# Editing an antibody Fv against ZapA

The target is cell division protein ZapA from Bacteroidota: MEETININVSLGGIAIPLKVNVSDEANIRKIVKALDEQLIIYSRKYTGQNLQTLLSMLLIEQAITLSKLQQEHLFVEEELGGRLEQILSLFDTQV

The starting Fv, with its heavy chain (HC) and light chain (LC) each numbered sequentially, is: VH: QVQLQESGPGLVAPSQSLSITCTVSGFSLTNEDVNWVRQPPGKGLEWLGMIGDDGSPSYNSALKSRLSISKDNSKSQVFLKMNSLHTDDTARYYCARGIFFGMDYWGQGTTLTVSS VL: DIVLTQSPASLSASVGETVTITCRASGNIDDYLAWYQQKQGKSPQLLVYYTKYLADGVPSRFSGSGSGTQYSLKINSLQPDDFGSYYCQHVLIDSTTFGGGTKLEIK

Structure prediction before any mutation:
Amino acid sequence: MEETININVSLGGIAIPLKVNVSDEANIRKIVKALDEQLIIYSRKYTGQNLQTLLSMLLIEQAITLSKLQQEHLFVEEELGGRLEQILSLFDTQV
Amino acid sequence: QVQLQESGPGLVAPSQSLSITCTVSGFSLTNEDVNWVRQPPGKGLEWLGMIGDDGSPSYNSALKSRLSISKDNSKSQVFLKMNSLHTDDTARYYCARGIFFGMDYWGQGTTLTVSS
Amino acid sequence: DIVLTQSPASLSASVGETVTITCRASGNIDDYLAWYQQKQGKSPQLLVYYTKYLADGVPSRFSGSGSGTQYSLKINSLQPDDFGSYYCQHVLIDSTTFGGGTKLEIK
Repeated sequence: MEETININVSLGGIAIPLKVNVSDEANIRKIVKALDEQLIIYSRKYTGQNLQTLLSMLLIEQAITLSKLQQEHLFVEEELGGRLEQILSLFDTQV
Repeated sequence: QVQLQESGPGLVAPSQSLSITCTVSGFSLTNEDVNWVRQPPGKGLEWLGMIGDDGSPSYNSALKSRLSISKDNSKSQVFLKMNSLHTDDTARYYCARGIFFGMDYWGQGTTLTVSS
Repeated sequence: DIVLTQSPASLSASVGETVTITCRASGNIDDYLAWYQQKQGKSPQLLVYYTKYLADGVPSRFSGSGSGTQYSLKINSLQPDDFGSYYCQHVLIDSTTFGGGTKLEIK
């Protein structure tokens, strides 16, 4: 069982308490910083939008990216699975 | 265009109360936070407090007991009230629109003099 | 509460020089720092937000940098229109504080 710690991160000027694995802390802080910087990009691109709208747009973009990665993962699993079945069938025909 | 304009009494006696109105145009108070900042003559900026787009106020802890911030979304007005005025409260009072990471539009400010 | 200490309190420089103003925070502020310029008799104007991003219309000779507790505003090729007071600000959604200010005077 990995050791956990409580940390605070800031996203969009909002302080968020998180409980994270010690081994993940550095990466989580890096991810949150990257999201903050993306929020700045959005604020410059979509002028006149409030924070709630910009966060919603970022969330939608992240969800779309995740959905695409999940679909690609399933495709790789199906392709690999099919190739393994073909290899296994070659072994079944051996005497 | 985004504009903010403060209006207040100008001169108030010590121990009385201050009421300043910030009238905004070019944006909705349901979408943006508004901050109050004051500047005594020849001195720096001091944040007084804010009211959020959701109507929740936050205050400078040193002044919290004397401050009240409210708004009327339909009138596009934000209200600052301060009780128990001292001569040290003499300053120019600004309202400013908060964007995340800063305050991008400021009113011209209104001067308050606290003197008998 | 976070306290911001600006230095120097005042600074004199000639047109064309490069100047740097610093802002030190009493604790880590995660790059939530803005810079404002205030010319004599005028309202403050946002120059820089999130440490390094220029507000609209701000010339590229202004730049911000820093991390953690140490932040700087740099003005390259100082122009006559740049004199005035400069303030740093720690920005959170429901609280904020300003530095004490730096007065920039043109020689």

All structures and effects on binding here are computational predictions rather than measurements.

1. In this binder, HC F100Y+F101S reduces predicted binding. In the starting Fv, HC F100 of CDR-H3 lies against target L39, S43, L51 and L54, while HC F101 rests on target I40. The edited Fv cannot be placed reliably. Serine may be too small to cover that hydrophobic surface, though the two edits cannot be separated. The starting Fv remains the parent sequence, the best so far and the base for the next design.

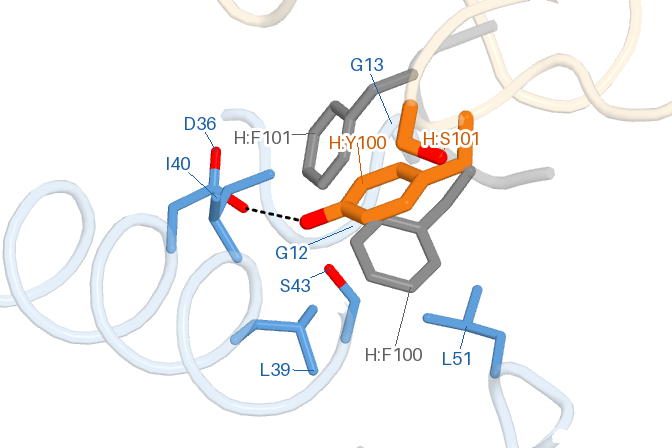
HC F100Y+F101S, with old side chains in gray, new ones in orange, and target residues including L39, I40 and L51 in blue. Throughout, dashed lines are the polar contacts of just the one model drawn; the text follows the consensus of the predictions, so the two can differ.

2. Per the model, HC F101Y probably leaves recognition of the target intact. Tyrosine keeps the aromatic ring against target I40, and its hydroxyl finds no partner here. LC I93 loses its contact with target I14. The edit is not kept.

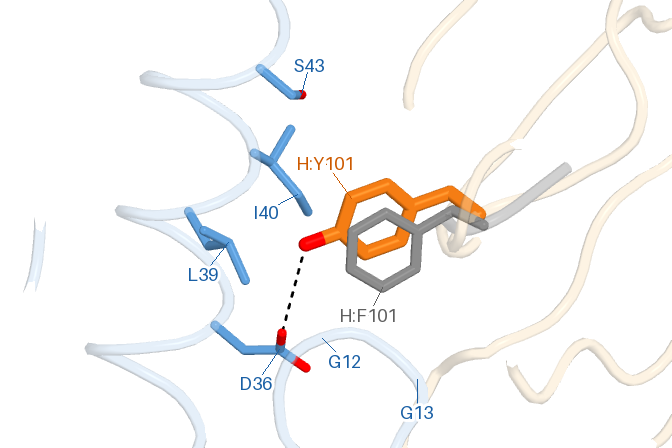
HC F101Y beside target D36, L39 and I40.

3. With LC Y50D, the predicted affinity falls steeply, and the edit is dropped. This CDR-L2 tyrosine hydrogen-bonds to target K33 and D36 and lies across D36 and I40 on the target helix. No dependable complex emerges with aspartate, plausibly because it removes the ring and puts a negative charge beside target D36.

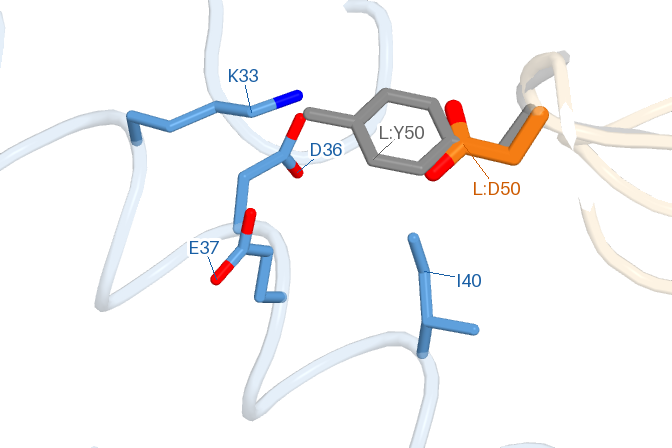
LC Y50D with target K33, D36, E37 and I40.

4. In terms of predicted binding, LC D30Y is a long step backward from the parent sequence. The CDR-L1 aspartate only grazes target S10 and K33, and the tyrosine design has no reliable placement, so the contacts do not explain so large a loss. Aspartate stays.

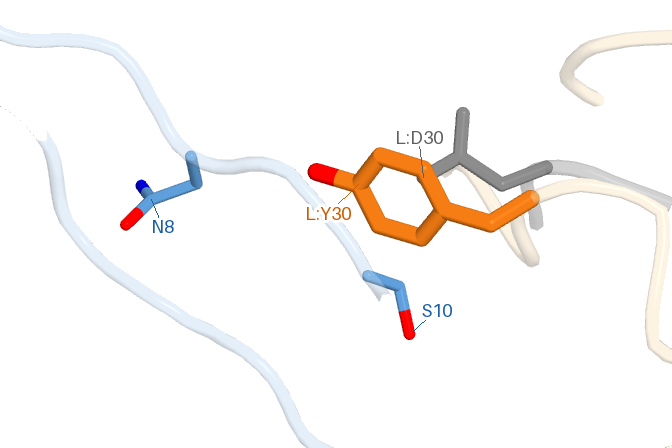
LC D30Y near target N8 and S10.

5. In this binder, HC F100Y + LC Y32R does not appreciably alter predicted binding. HC Y100 still covers target L39 and L51, and adds hydrogen bonds to target S43 and the backbone of L39 and I40. In CDR-L1, LC R32 forms a salt bridge with target D36 but gives up tyrosine's hydrogen bonds to the target backbone at S10, G12 and G13. Elsewhere, LC D30 pairs with target R29 and HC F101 leaves target I40. Gains and losses may cancel, and neither edit is kept.

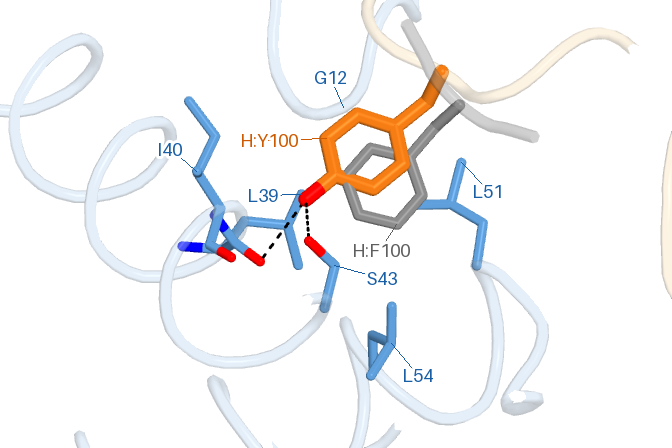
HC F100Y among target L39, I40, S43 and L51.

6. Per the model, HC F101I + LC Y53W probably leaves recognition unchanged. Both positions keep their contact with target I40, and the larger tryptophan in CDR-L2 also reaches target R44. An aliphatic side chain seems adequate at HC 101 in this setting. The parent sequence stands.

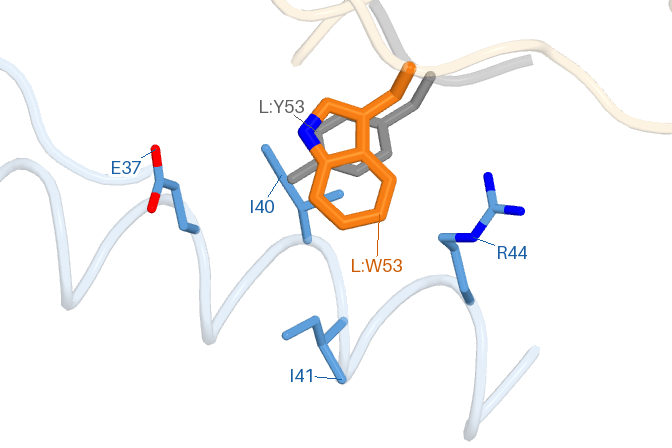
LC Y53W with target E37, I40 and R44.

7. With LC Y53H, the computed affinity rises. Like tyrosine, histidine sits on target I40, but it also hydrogen-bonds to target E37. Nearby, LC D56 gains a salt bridge to target R44, while LC Y50 loses its hydrogen bond to target K33. The gain may come from engaging the charged residues on either side of target I40. This design becomes the parent sequence.

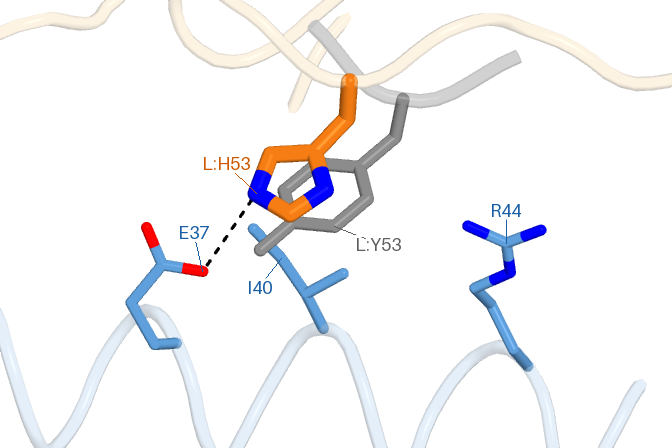
LC Y53H beside target E37, I40 and R44.

8. For predicted binding, HC F101E + LC Y49E is a major step backward, and is discarded. HC F101 had covered target I40, while the framework residue LC Y49 only brushed target I40 and R44. The new design finds no convincing placement. Two carboxylates are probably hard to accommodate beside a hydrophobic patch on a helix that already carries D36 and E37.

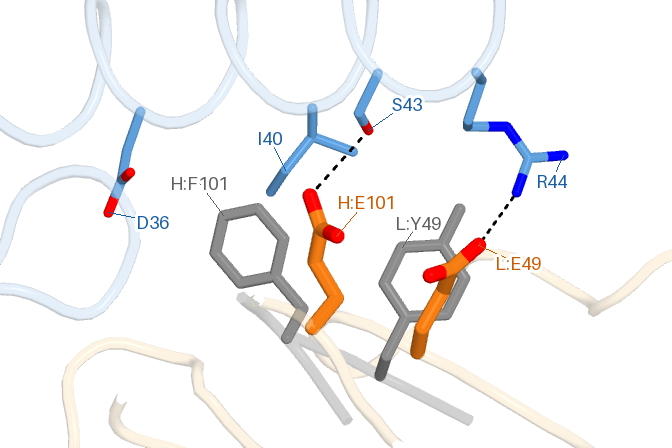
HC F101E + LC Y49E with target D36, I40 and R44.

9. In this binder, HC E32Q + LC H53Y makes little difference to predicted binding. In CDR-H1, glutamine hydrogen-bonds to the backbone of target G48, which glutamate scarcely reached. The restored tyrosine keeps both of histidine's contacts, with target E37 and I40, so the hydrogen bond is not unique to histidine. LC D30 gains a bond to target S10, and LC D56 loses its salt bridge. Neither edit carries forward.

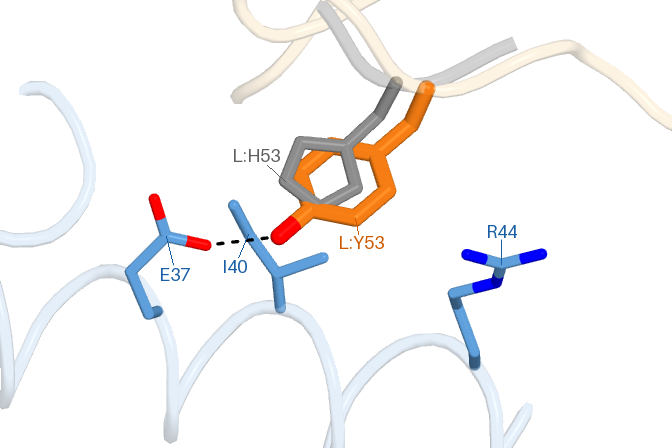
LC H53Y near target E37, I40 and R44.

10. Per the model, HC F101L + LC D31N+H53Y probably impairs recognition severely, and the parent sequence stands. There is no trustworthy complex to inspect. Neutral asparagine cannot keep the salt bridge from LC D31 to target K33, which makes it a suspect. However, leucine may fit target I40 less well than phenylalanine, and the change at LC 53 could also contribute.

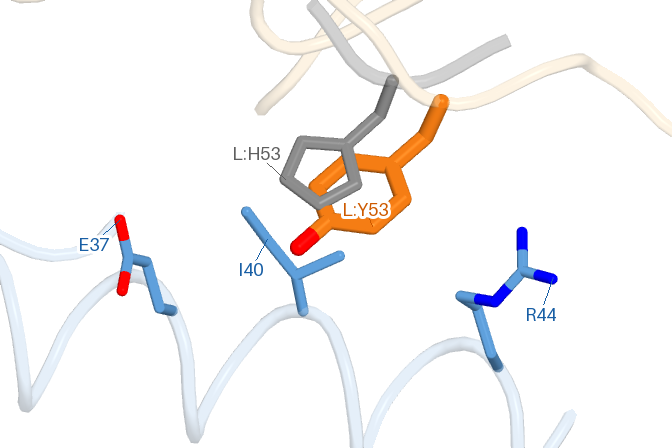
LC H53Y with target E37, I40 and R44.

11. With HC D33G+F100S + LC D94G, the predicted affinity rises. HC S100 gives up phenylalanine's contacts with target L39 and L51 and hydrogen-bonds to the backbone of target G12. HC F101 now reaches target G12 and L39, perhaps because its smaller neighbor leaves room, and HC N31 bonds to the backbone of target G48. Neither glycine position contacts the target steadily before or after, though losing two charges or loosening the loops could matter. No single edit can take the credit, and all three enter the parent sequence.

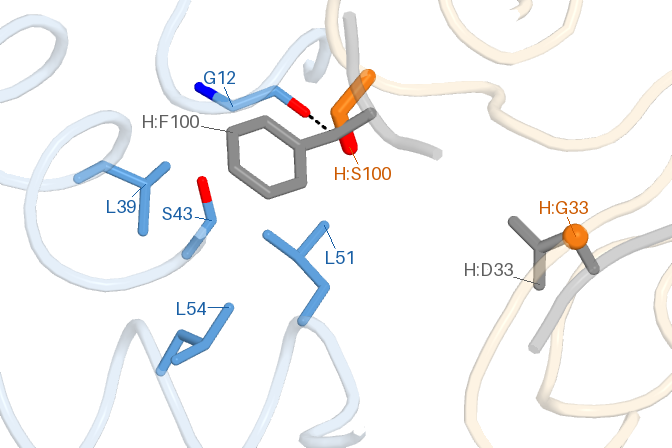
HC F100S+D33G with target G12, L39 and L51.

12. In terms of modelled binding, LC L92R is neither a gain nor a loss. Leucine and arginine both merely skim target G13 and A15, so this CDR-L3 side chain probably has room to carry a charge in solvent. Leucine stays.

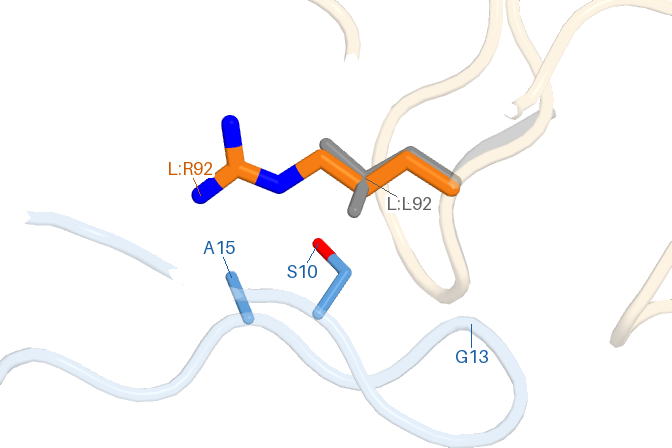
LC L92R near target S10, G13 and A15.

13. In this binder, HC D53H+F101M sharply reduces predicted binding and is dropped. HC D53 in CDR-H2 only grazed target N50 and L51, whereas HC F101 nestled among target G12, D36, L39 and I40. Flexible methionine may replace that flat ring poorly, but without a reliable structure or separate edits the cause is uncertain.

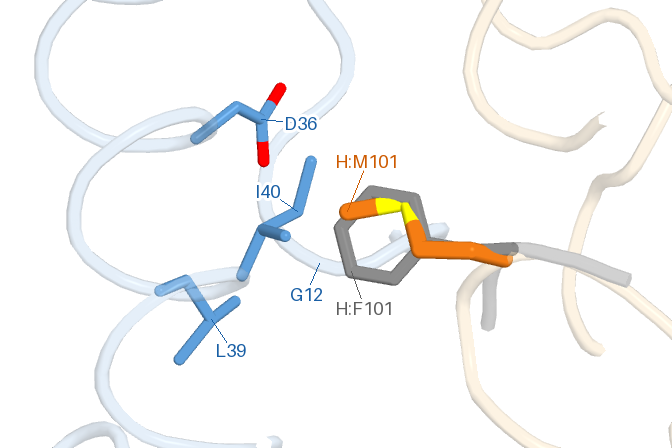
HC F101M among target G12, D36, L39 and I40.

14. Per the model, LC D30E+Y49L+L92Y probably weakens recognition greatly. LC D30 has a salt bridge to target R29 in the parent sequence, which glutamate trades for a hydrogen bond to target S10. LC L49 still touches target I40 but loses the bond to target R44. LC Y92 adds hydrogen bonds to target S10 and the A15 backbone, while LC I93 stops packing against target G13. The new contacts apparently do not repay the losses, and none of the edits is kept.

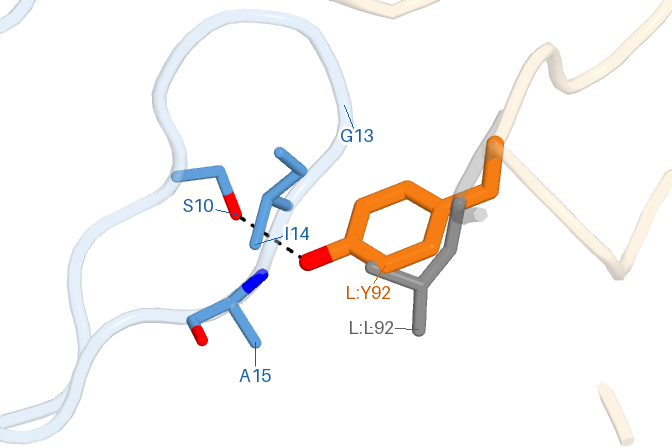
LC L92Y beside target S10, G13, I14 and A15.

15. With HC F101Y + LC Y49F, the computed affinity goes up. HC Y101 preserves the ring's packing and adds a hydrogen bond to target D36. That bond was absent in design 2, suggesting that the changed surroundings now position the hydroxyl usefully. LC F49 loses its hydrogen bond to target R44 but lies against both I40 and R44, and the LC L54 backbone now bonds to that arginine. Either edit may contribute, and both join the parent sequence.

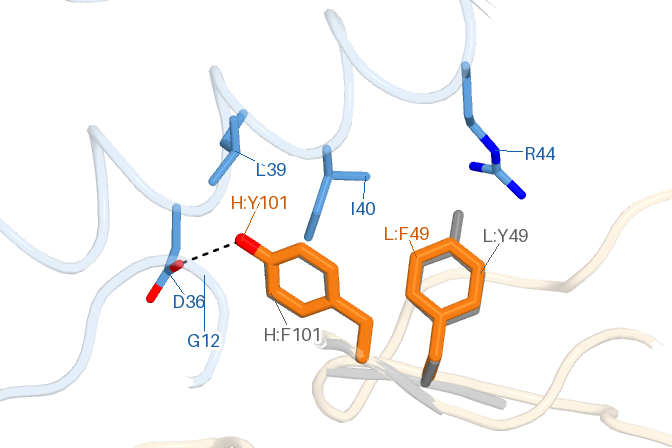
HC F101Y + LC Y49F with target G12, D36, I40 and R44.

16. For predicted binding, HC D53T + LC Y50W is a large step back from the parent sequence, and is discarded. Threonine loses only a marginal contact with target N50 and L51. Tryptophan still covers target D36, E37 and I40 and reaches K33, but lacks tyrosine's hydrogen bond to D36. LC H53 also stops packing against target E37. The bulkier ring is the likelier cause, though it is not tested alone.

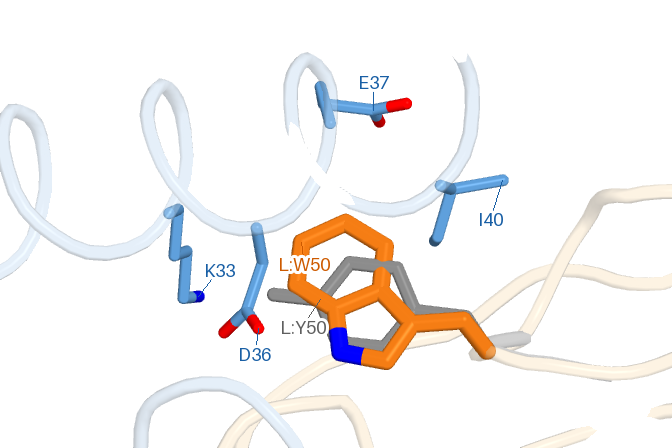
LC Y50W beside target K33, D36, E37 and I40.

17. In this binder, LC Y50E greatly reduces predicted binding, leaving no credible complex. Like aspartate, glutamate removes the ring that covers target I40 and probably repels target D36 and E37. Tyrosine stays.

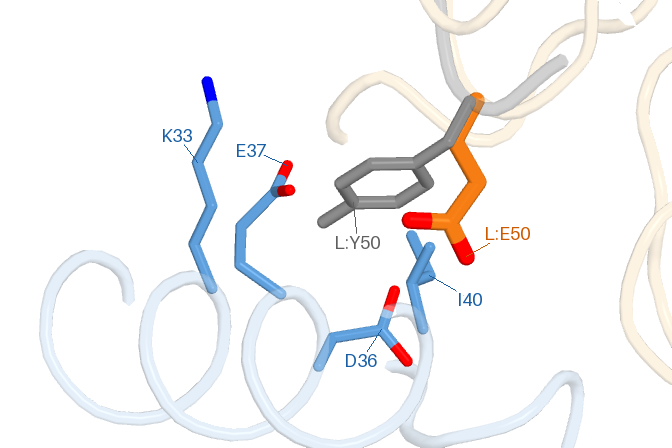
LC Y50E with target K33, D36, E37 and I40.

The best overall is design 15, carrying HC D33G+F100S+F101Y and LC Y49F+Y53H+D94G: VH: QVQLQESGPGLVAPSQSLSITCTVSGFSLTNEGVNWVRQPPGKGLEWLGMIGDDGSPSYNSALKSRLSISKDNSKSQVFLKMNSLHTDDTARYYCARGISYGMDYWGQGTTLTVSS VL: DIVLTQSPASLSASVGETVTITCRASGNIDDYLAWYQQKQGKSPQLLVFYTKHLADGVPSRFSGSGSGTQYSLKINSLQPDDFGSYYCQHVLIGSTTFGGGTKLEIK

It is predicted to bind far better than the starting Fv, with moderate confidence in the modelled interface.

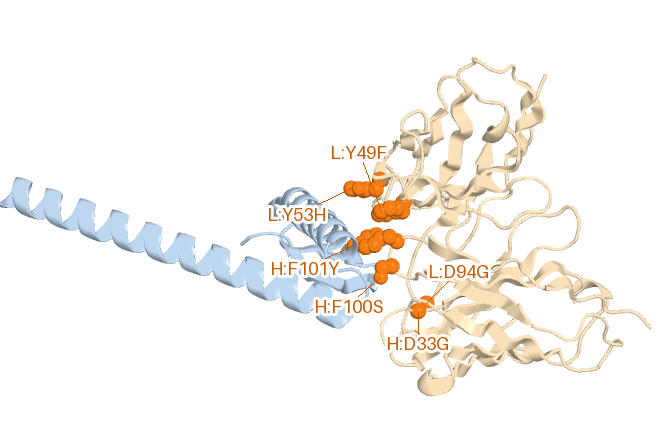
The whole final complex, with the target in pale blue, the binder in pale orange, and side chains that differ from the start as orange spheres.

Against this target, the predictions favor rings gathered around target I40, with polar groups reaching the neighboring acids. Tyrosines at LC 50 and HC 101 both cover I40 and hydrogen-bond to target D36. LC 53 suits a ring that can bond to target E37, and LC F49 spans target I40 and R44. Around this center, the favored charges are complementary: LC D30, D31, K52 and D56 pair with target R29, K33, E37 and R44, respectively.

The target's glycines offer backbone hydrogen bonds, taken by LC Y32, LC I93 and HC S100 along G12 and G13, and by HC N31 at G48. HC 100 need not be bulky, since a small polar residue is favored there in company with glycines at HC 33 and LC 94.

The predictions argue most clearly against replacing LC Y50, especially with an acid, or disturbing LC D30. Combined edits also caution against neutralizing LC D31, placing acids at HC 101 and LC 49, or giving up the ring at HC 101, where isoleucine is the only tolerated nonaromatic replacement among those tried.